The binding site on PqqD, coenzyme PQQ synthesis protein D from Kytococcus, posed a mixed chemical problem. It combined an acidic stretch, a strand with exposed backbone groups, and helices bearing nonpolar side chains. A nanobody covering it had to fit the greasy surfaces while compensating polar groups for the water they lost.

Target sequence: MPTIARAENVAYVDREDEVVVALLPSGPLRILQGPAVVVWDLVGEGALERDELIAQVLASYGEYPPEAPAQLSEAIDLLLAEGFLTA

Starting nanobody: QVQLVESGGGMVQPGGSLRLSCAASGFTIAFYGMSWVRRAPGKGPEWVSYISLRNGRKDYADSVKGRFTISRDNAKNTLYLQMNSLKPEDTALYYCARPASLISEPPTYIWGQGTQVTVSS

Predicted complex (target, then binder):
């Protein structure tokens, strides 16, 4: 299983509960929110396999609704598709 | 299906208390910064309170600070607003809100249907 990391060609600025991101050199500014921020934050501590990333996020909350793993998986997929994460 | 359902509103005398609930379904409330917003008769929307997804920090409008408390229960996937020392000026339709999407420019928001709070003698 490939590891997931922040893309090297991303400029970013942290704000309260958002991350402002842009693909270098010429991508438009985008704003990450919600579980995209959760995933972005954890991956910034080091590259992780998808299942381990989801497991580590969920362990930090203790209790969560049954849709939480799928919601994190969707966030990972979106960030990969947009080029903000690489695998 | 993503849904927010506010409840707990009602009629109360000045000085009274109410606790509003915002039941979330279809998403994990802990993964979002969550807001309470109110709309009084004849006025535009007014931000009331916020709870951060990253550090749980709570912020309040000056008009409610010291009287209202935002909280959430991640196990129940529910946001709360405890309202104490209610004043006639707090009469409004109260909504909870979260960001509508994970990546945006500009951000938009999802709202519940609202719950009515009426403070009158």
């Amino acid at each position: 299983m490939p590891t997931i990391a922040r893309a090297e060609n991303v400029a970013y600025v942290d704000r309260e509960d958002e991350v402002v991101v842009a693909l270098l050199p010429s991508g438009p500014l985008r704003i990450l929110q919600g579980p995209a921020v959760v995933v972005w934050d954890l991956v910034g501590e080091g590259a992780l396999e998808r299942d381990e990333l989801i497991a580590q996020v969920l362990a930090s909350y203790g209790e969560y609704p049954p849709e939480a793993p799928a919601q994190l998986s969707e966030a990972i997929d979106l960030l990969l598709a947009e080029g903000f994460l690489t695998a | 299906q993503v849904q927010l359902v506010e409840s707990g509103g009602g009629m109360v005398q000045p000085g009274g208390s109410l606790r509003l609930s915002c039941a979330a379904s279809g998403f994990t409330i802990a993964f979002y910064g969550m807001s309470w917003v109110r709309r009084a008769p004849g006025k535009g929307p007014e931000w009331v309170s916020y709870i951060s997804l990253r550090n749980g920090r709570k912020d309040y409008a000056d008009s409610v600070k010291g009287r209202f408390t935002i909280s959430r229960d991640n196990a129940k996937n529910t946001l709360y607003l405890q309202m104490n020392s209610l004043k006639p000026e707090d009469t409004a339709l109260y909504y909870c809100a979260r960001p509508a999407s994970l990546i945006s420019e500009p951000p938009t928001y999802i709202w519940g249907q609202g719950t009515q709070v009426t403070v009158s003698s």

Every structure here was a prediction, and every statement about binding was inferred from those predictions, with nothing measured. Residues are numbered sequentially along each chain, not by an antibody scheme. Target residues are identified as such, and all others belong to the nanobody.

## Trial 1: R57Y

In the starting design, R57 in CDR2 formed a salt bridge with target E16. With R57Y, predicted binding was essentially unchanged. The tyrosine rested against target E16, and a close approach between that glutamate and the nanobody's similarly charged D59 disappeared. These changes may have offset the lost bridge. The starting sequence remained the working design.

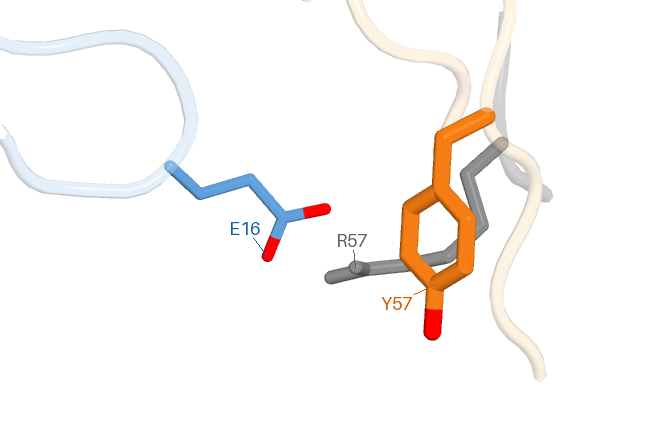
R57Y beside target E16, with the old side chain gray, the new one orange and the target blue. Dashes in these pictures mark polar contacts in a single prediction; the text follows the consensus of the predictions, so the two can differ.

## Trial 2: Y50N

Y50 in CDR2 lay against target D17 and hydrogen-bonded to it. Y50N left the modelled interface about as good as before and was not kept. Asparagine made no lasting target contact and R57 lost its salt bridge, while R54 gained contact with target V37. The tyrosine's interactions therefore seemed dispensable.

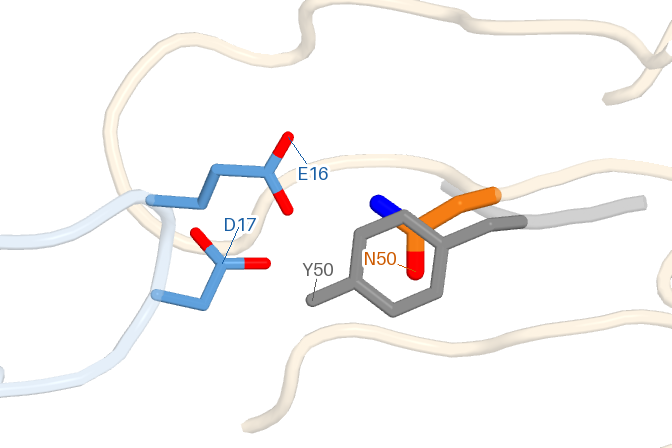
Y50N with target E16 and D17.

## Trial 3: I29S+L53A+S104T

I29 in CDR1 had no persistent target partner, while L53 in CDR2 touched target D17 and G34. S104 in CDR3 hydrogen-bonded to target Q33 and, backbone to backbone, to target I31. Predicted binding was greatly reduced, and the set was discarded. S29 made no contact, and A53 and T104 kept only their backbone bonds, to target D17 and I31 respectively. Lost packing and the missing bond to target Q33 may both have contributed.

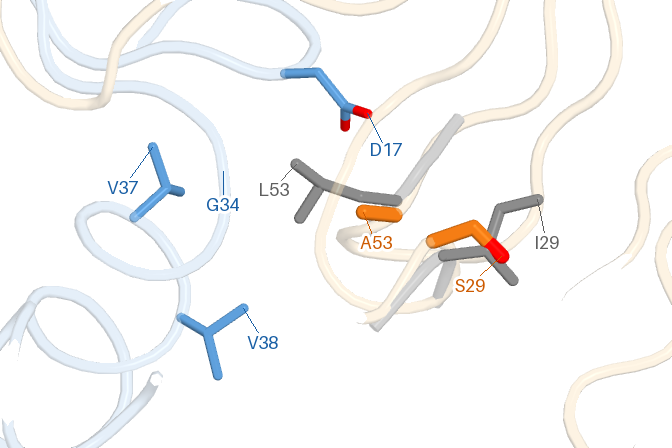
L53A and I29S with target D17, G34, V37 and V38.

## Trial 4: S101N

S101 in CDR3 only grazed target Q33. The model made the S101N variant more likely to bind, and it became the working design. Asparagine stayed just as marginally in touch with target Q33, so the contacts did not explain the gain.

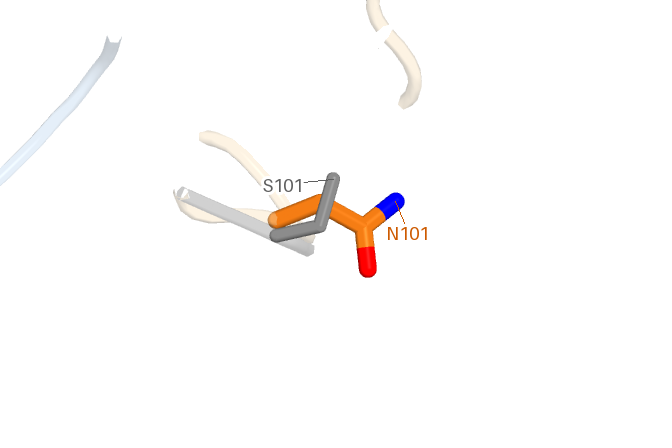
S101N, with no target residue near enough to be drawn.

## Trial 5: S104T

This mutation changed only S104, the partner of target I31 and Q33. The modelled interface deteriorated, so serine stayed. Threonine preserved the backbone pairing with target I31 but lost the hydrogen bond to target Q33. Its extra methyl group may have made the hydroxyl harder to orient in this setting.

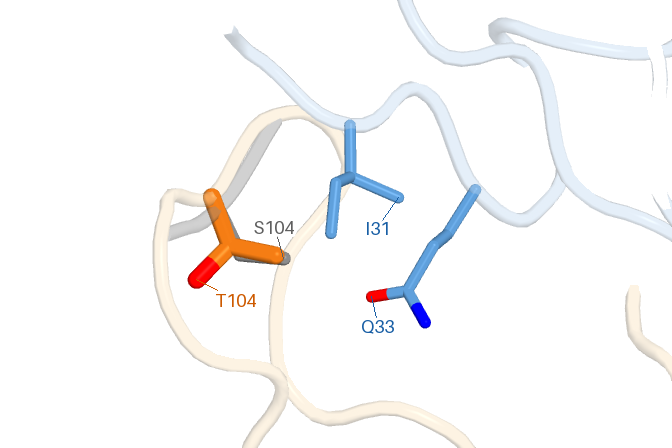
S104T with target I31 and Q33.

## Trial 6: G26R+Y50I+S104R

The backbone of G26 in CDR1 bonded to target Q71, Y50 engaged target D17, and S104 held target I31 and Q33. Together the mutations were expected to reduce affinity sharply, and none was kept. R26 merely brushed target E67 and Q71, I50 lost contact, and R104 retained only the backbone pairing. R54 also lost its backbone bond to target D17. Losing hydrogen bonds in every CDR at once was the likely cause.

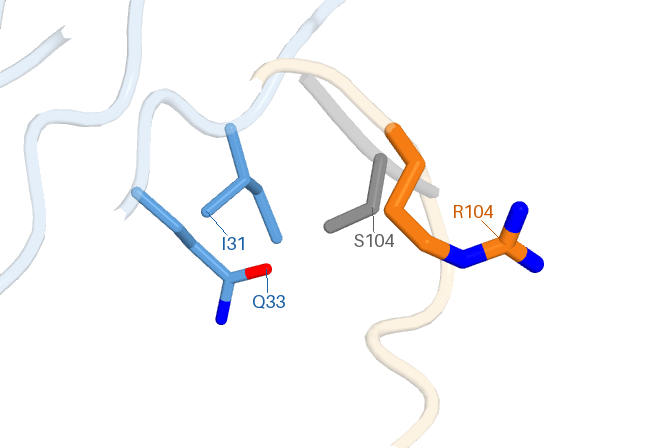
S104R with target I31 and Q33.

## Trial 7: L102V

L102 in CDR3 paired its backbone with target Q33 and leaned on target P35, A75 and L78. Predicted binding was about the same after L102V, and the working design kept leucine. Valine maintained the backbone bond and touched target P35 and A36, while I103 lost target F84. The backbone pairing perhaps mattered more here than side-chain reach.

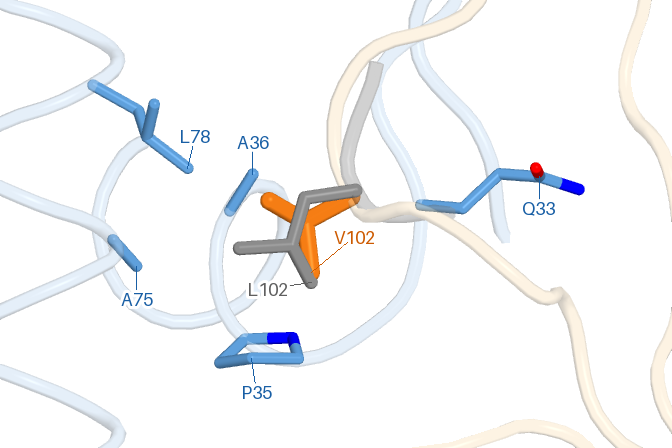
L102V with target Q33, P35, A36, A75 and L78.

## Trial 8: A30F+N101G+S104T

A30 in CDR1 touched target Y61, N101 skimmed target Q33, and S104 bonded to target I31 and Q33. By the model, this variant was less likely to bind, and it was dropped. F30 reached target Y61, Y64 and P65, G101 stayed peripheral, and T104 this time kept the bond to target Q33, although F31 lost target V38. The contacts offered no clear explanation, but glycine may have loosened CDR3.

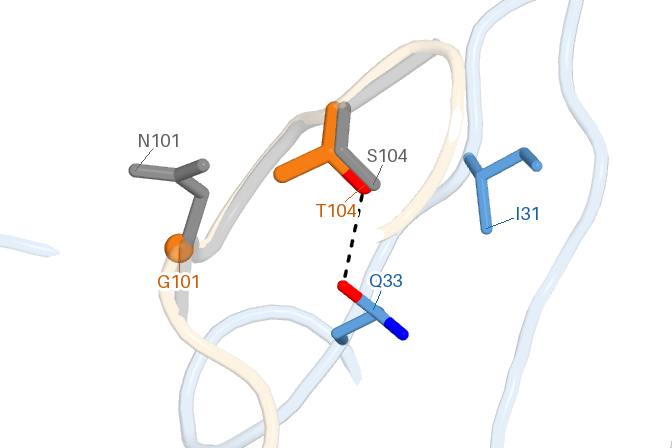
S104T and N101G with target I31 and Q33.

## Trial 9: Y32W

Y32 in CDR1 lay over target G34 and P35. Y32W improved predicted binding and joined S101N in the working design. Tryptophan kept those contacts and extended to target Q33. Glycine leaves the backbone accessible and proline offers a nonpolar ring, so this patch probably suited a broader aromatic face.

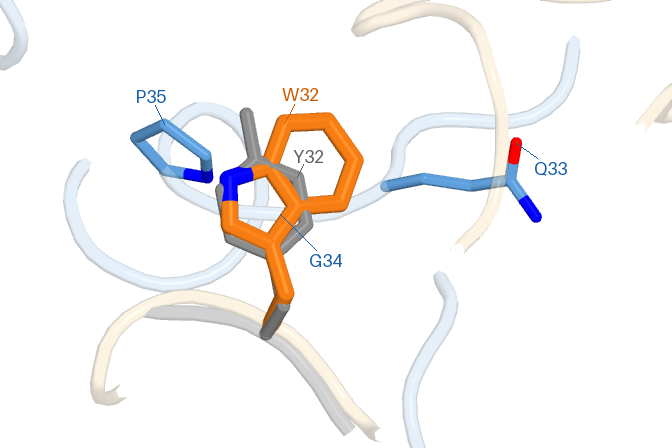
Y32W with target Q33, G34 and P35.

## Trial 10: L102V

With W32 in place, L102 touched target P35, A36, A75 and L78 and still paired with target Q33. L102V again made no appreciable difference to expected affinity and was not adopted. Valine retained the backbone bond and target P35, while I103 lost target E82 and F84. Those lost contacts apparently contributed little.

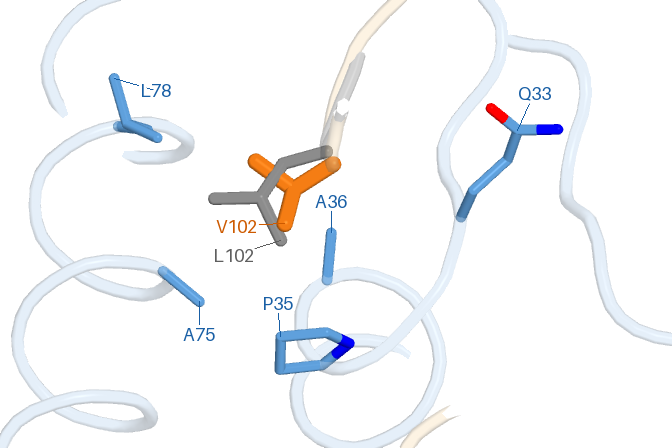
L102V with target Q33, P35, A36, A75 and L78.

## Trial 11: R54S+N55K+I103L

R54 in CDR2 formed salt bridges with target D14 and D41 and hydrogen bonds with target R15, E16 and D17. N55 had no regular partner, and I103 in CDR3 nestled among target R30, L32, L78, E82 and F84. Predicted binding was reduced, leaving the working design as it was. S54 scarcely reached target D17, K55 found no partner, and L103 lost target L32 and L78. Either the lost charge pairing or the poorer nonpolar fit could have been responsible.

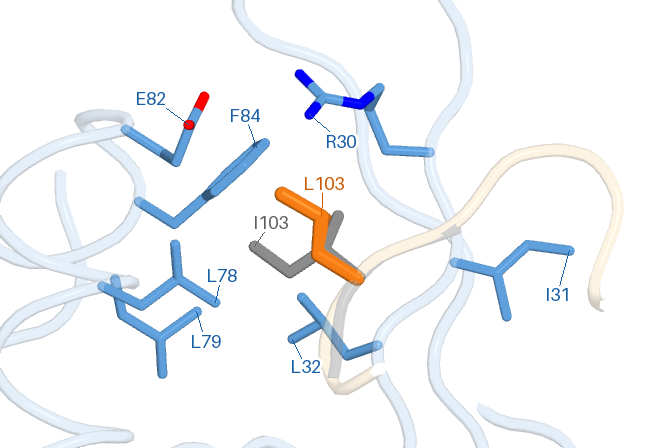
I103L with target residues including R30, L32, L78, E82 and F84.

## Trial 12: G26D+P99Y+I103Y

G26 bonded to target Q71, P99 in CDR3 touched target Q33, and I103 occupied the site around target L32 and L78. The modelled interface deteriorated severely, and the set was rejected. D26 and Y99 kept their predecessors' contacts. Y103 gained a hydrogen bond to target E82 but lost target F84, and P107 left target I31. The bulky tyrosines may have distorted CDR3, though no single mutation could be blamed.

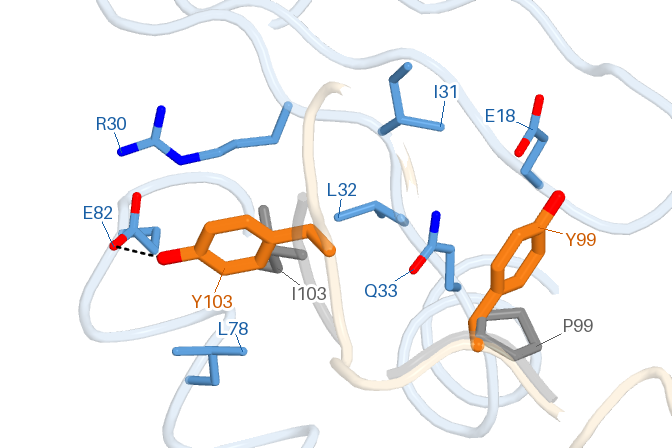
I103Y and P99Y with target residues including R30, L32, Q33, L78 and E82.

## Trial 13: I103T

Here only I103 changed, the residue spanning target R30, L32, L78, E82 and F84. The model rated I103T far less likely to bind, so isoleucine stayed. Threonine touched only target L32. Both side chains branch at the beta carbon, but threonine is shorter and polar, which suggested that this site needed well-fitted hydrocarbon bulk between strand and helix.

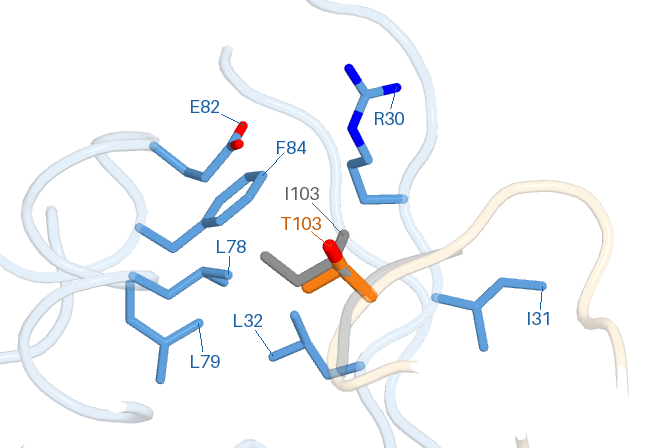
I103T with target residues including R30, L32, L78, E82 and F84.

## Trial 14: T28W+I29V+L102V

T28 in CDR1 touched target P65 and A68 and bonded to target Q71 through both backbone and side chain. I29 lacked a target partner, and L102 lay against target P35, A36, A75 and L78. The combination was expected to enhance affinity and was carried forward whole.

W28 gave up the side-chain bond but added target Y61 and Y64. V29 made no contact, and V102 kept target P35 and its backbone bond. Among other shifts, I103 gained target L79 and G26 lost its bond to target Q71. Since L102V alone had been neutral, the new aromatic packing was a plausible explanation, but it was never isolated.

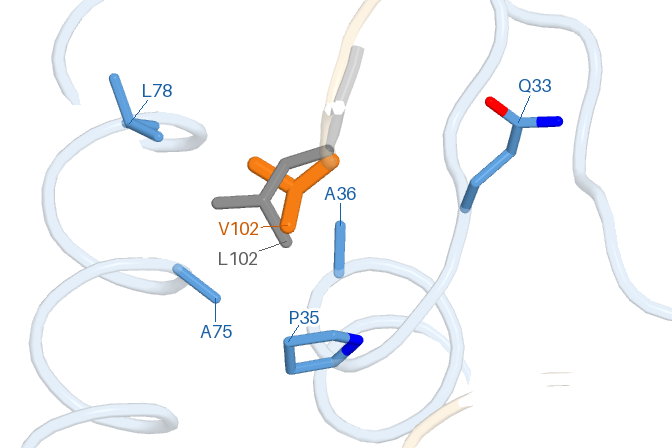
L102V with target Q33, P35, A36, A75 and L78.

## Trial 15: W28F+S104T+P106R

W28 covered target Y61, Y64, P65 and A68, S104 bonded to target I31 and Q33, and P106 in CDR3 had no stable target contact. Predicted binding was improved, and all three mutations entered the working design. F28 preserved tryptophan's contacts, T104 lost the bond to target Q33, and R106 found no partner. G26 regained target Q71, and F31 gained target V57.

S104T alone had been unfavorable, so its companions or the altered background may have compensated. The smaller ring might have fitted more easily, or arginine might have complemented the acidic target from a distance.

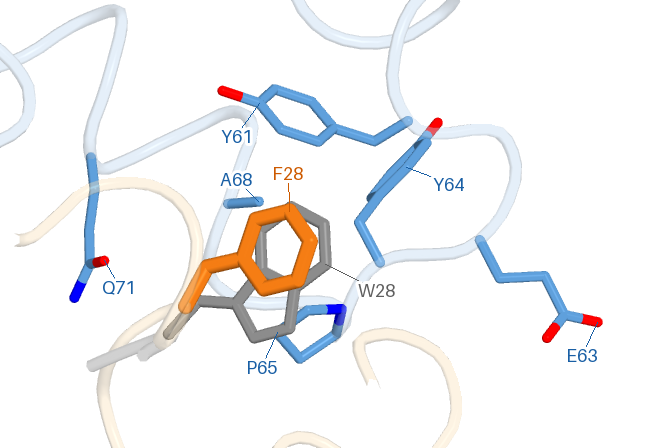
W28F with target Y61, E63, Y64, P65, A68 and Q71.

## Trial 16: F31D

F31 in CDR1 sat among target P35, V57, Y61, A68 and L72. F31D reduced predicted binding and was not kept. Aspartate touched target P35 and hydrogen-bonded to target Y61, while G26 and F28 lost their backbone bonds to target Q71. The new bond probably could not repay the cost of removing a ring and placing a charge in nonpolar surroundings.

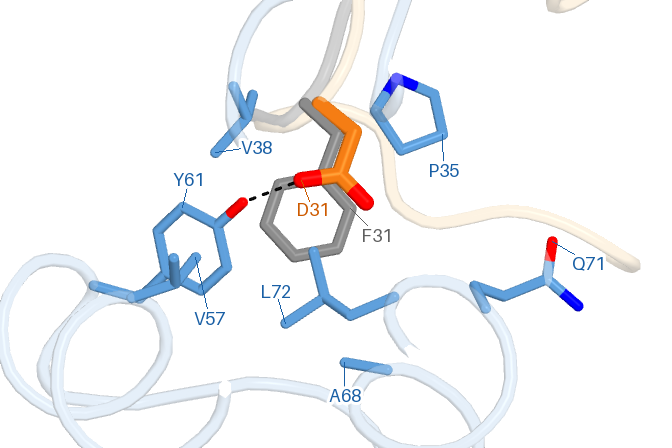
F31D with target residues including P35, V57, Y61, A68 and L72.

## The resulting design

The best design came from trial 15 and carried T28F+I29V+Y32W+S101N+L102V+S104T+P106R. Its predicted binding was greatly improved over the start, and its interface was modelled with confidence.

Final nanobody: QVQLVESGGGMVQPGGSLRLSCAASGFFVAFWGMSWVRRAPGKGPEWVSYISLRNGRKDYADSVKGRFTISRDNAKNTLYLQMNSLKPEDTALYYCARPANVITERPTYIWGQGTQVTVSS

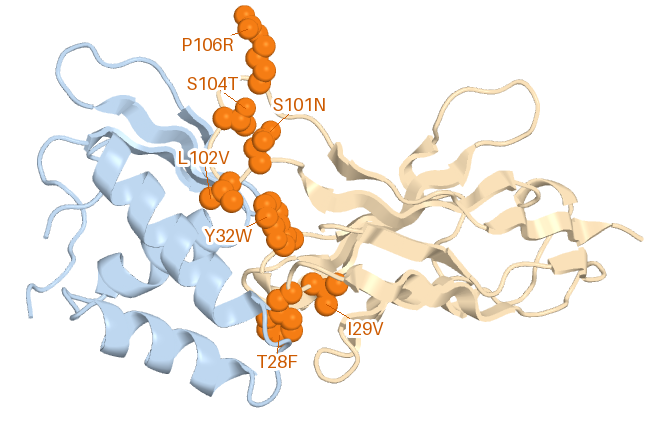
The whole final complex, with the target pale blue, the nanobody pale orange and side chains that differ from the start as orange spheres.

In CDR1, the predictions favored aromatic side chains: phenylalanine at 31 among the target's helices, tryptophan at 32 over target G34 and P35, and, less certainly, a ring at 28 beside target Y61 and Y64.

In CDR3, they favored isoleucine at 103 against target L32 and L78, flanked by backbone bonds from 102 and 104 to target Q33 and I31. Leucine and valine both served at 102, and asparagine was preferred to serine at 101 for no evident reason. Serine beat threonine at 104 in the only isolated comparison, although the best design tolerated threonine.

In CDR2, the favored designs kept L53 against target D17 and R54 paired with target D14 and D41, though these positions changed only alongside others. Positions 50 and 57 each tolerated a substitution. By the model, the clearest things to avoid were a small polar residue at 103 and a negative charge at 31.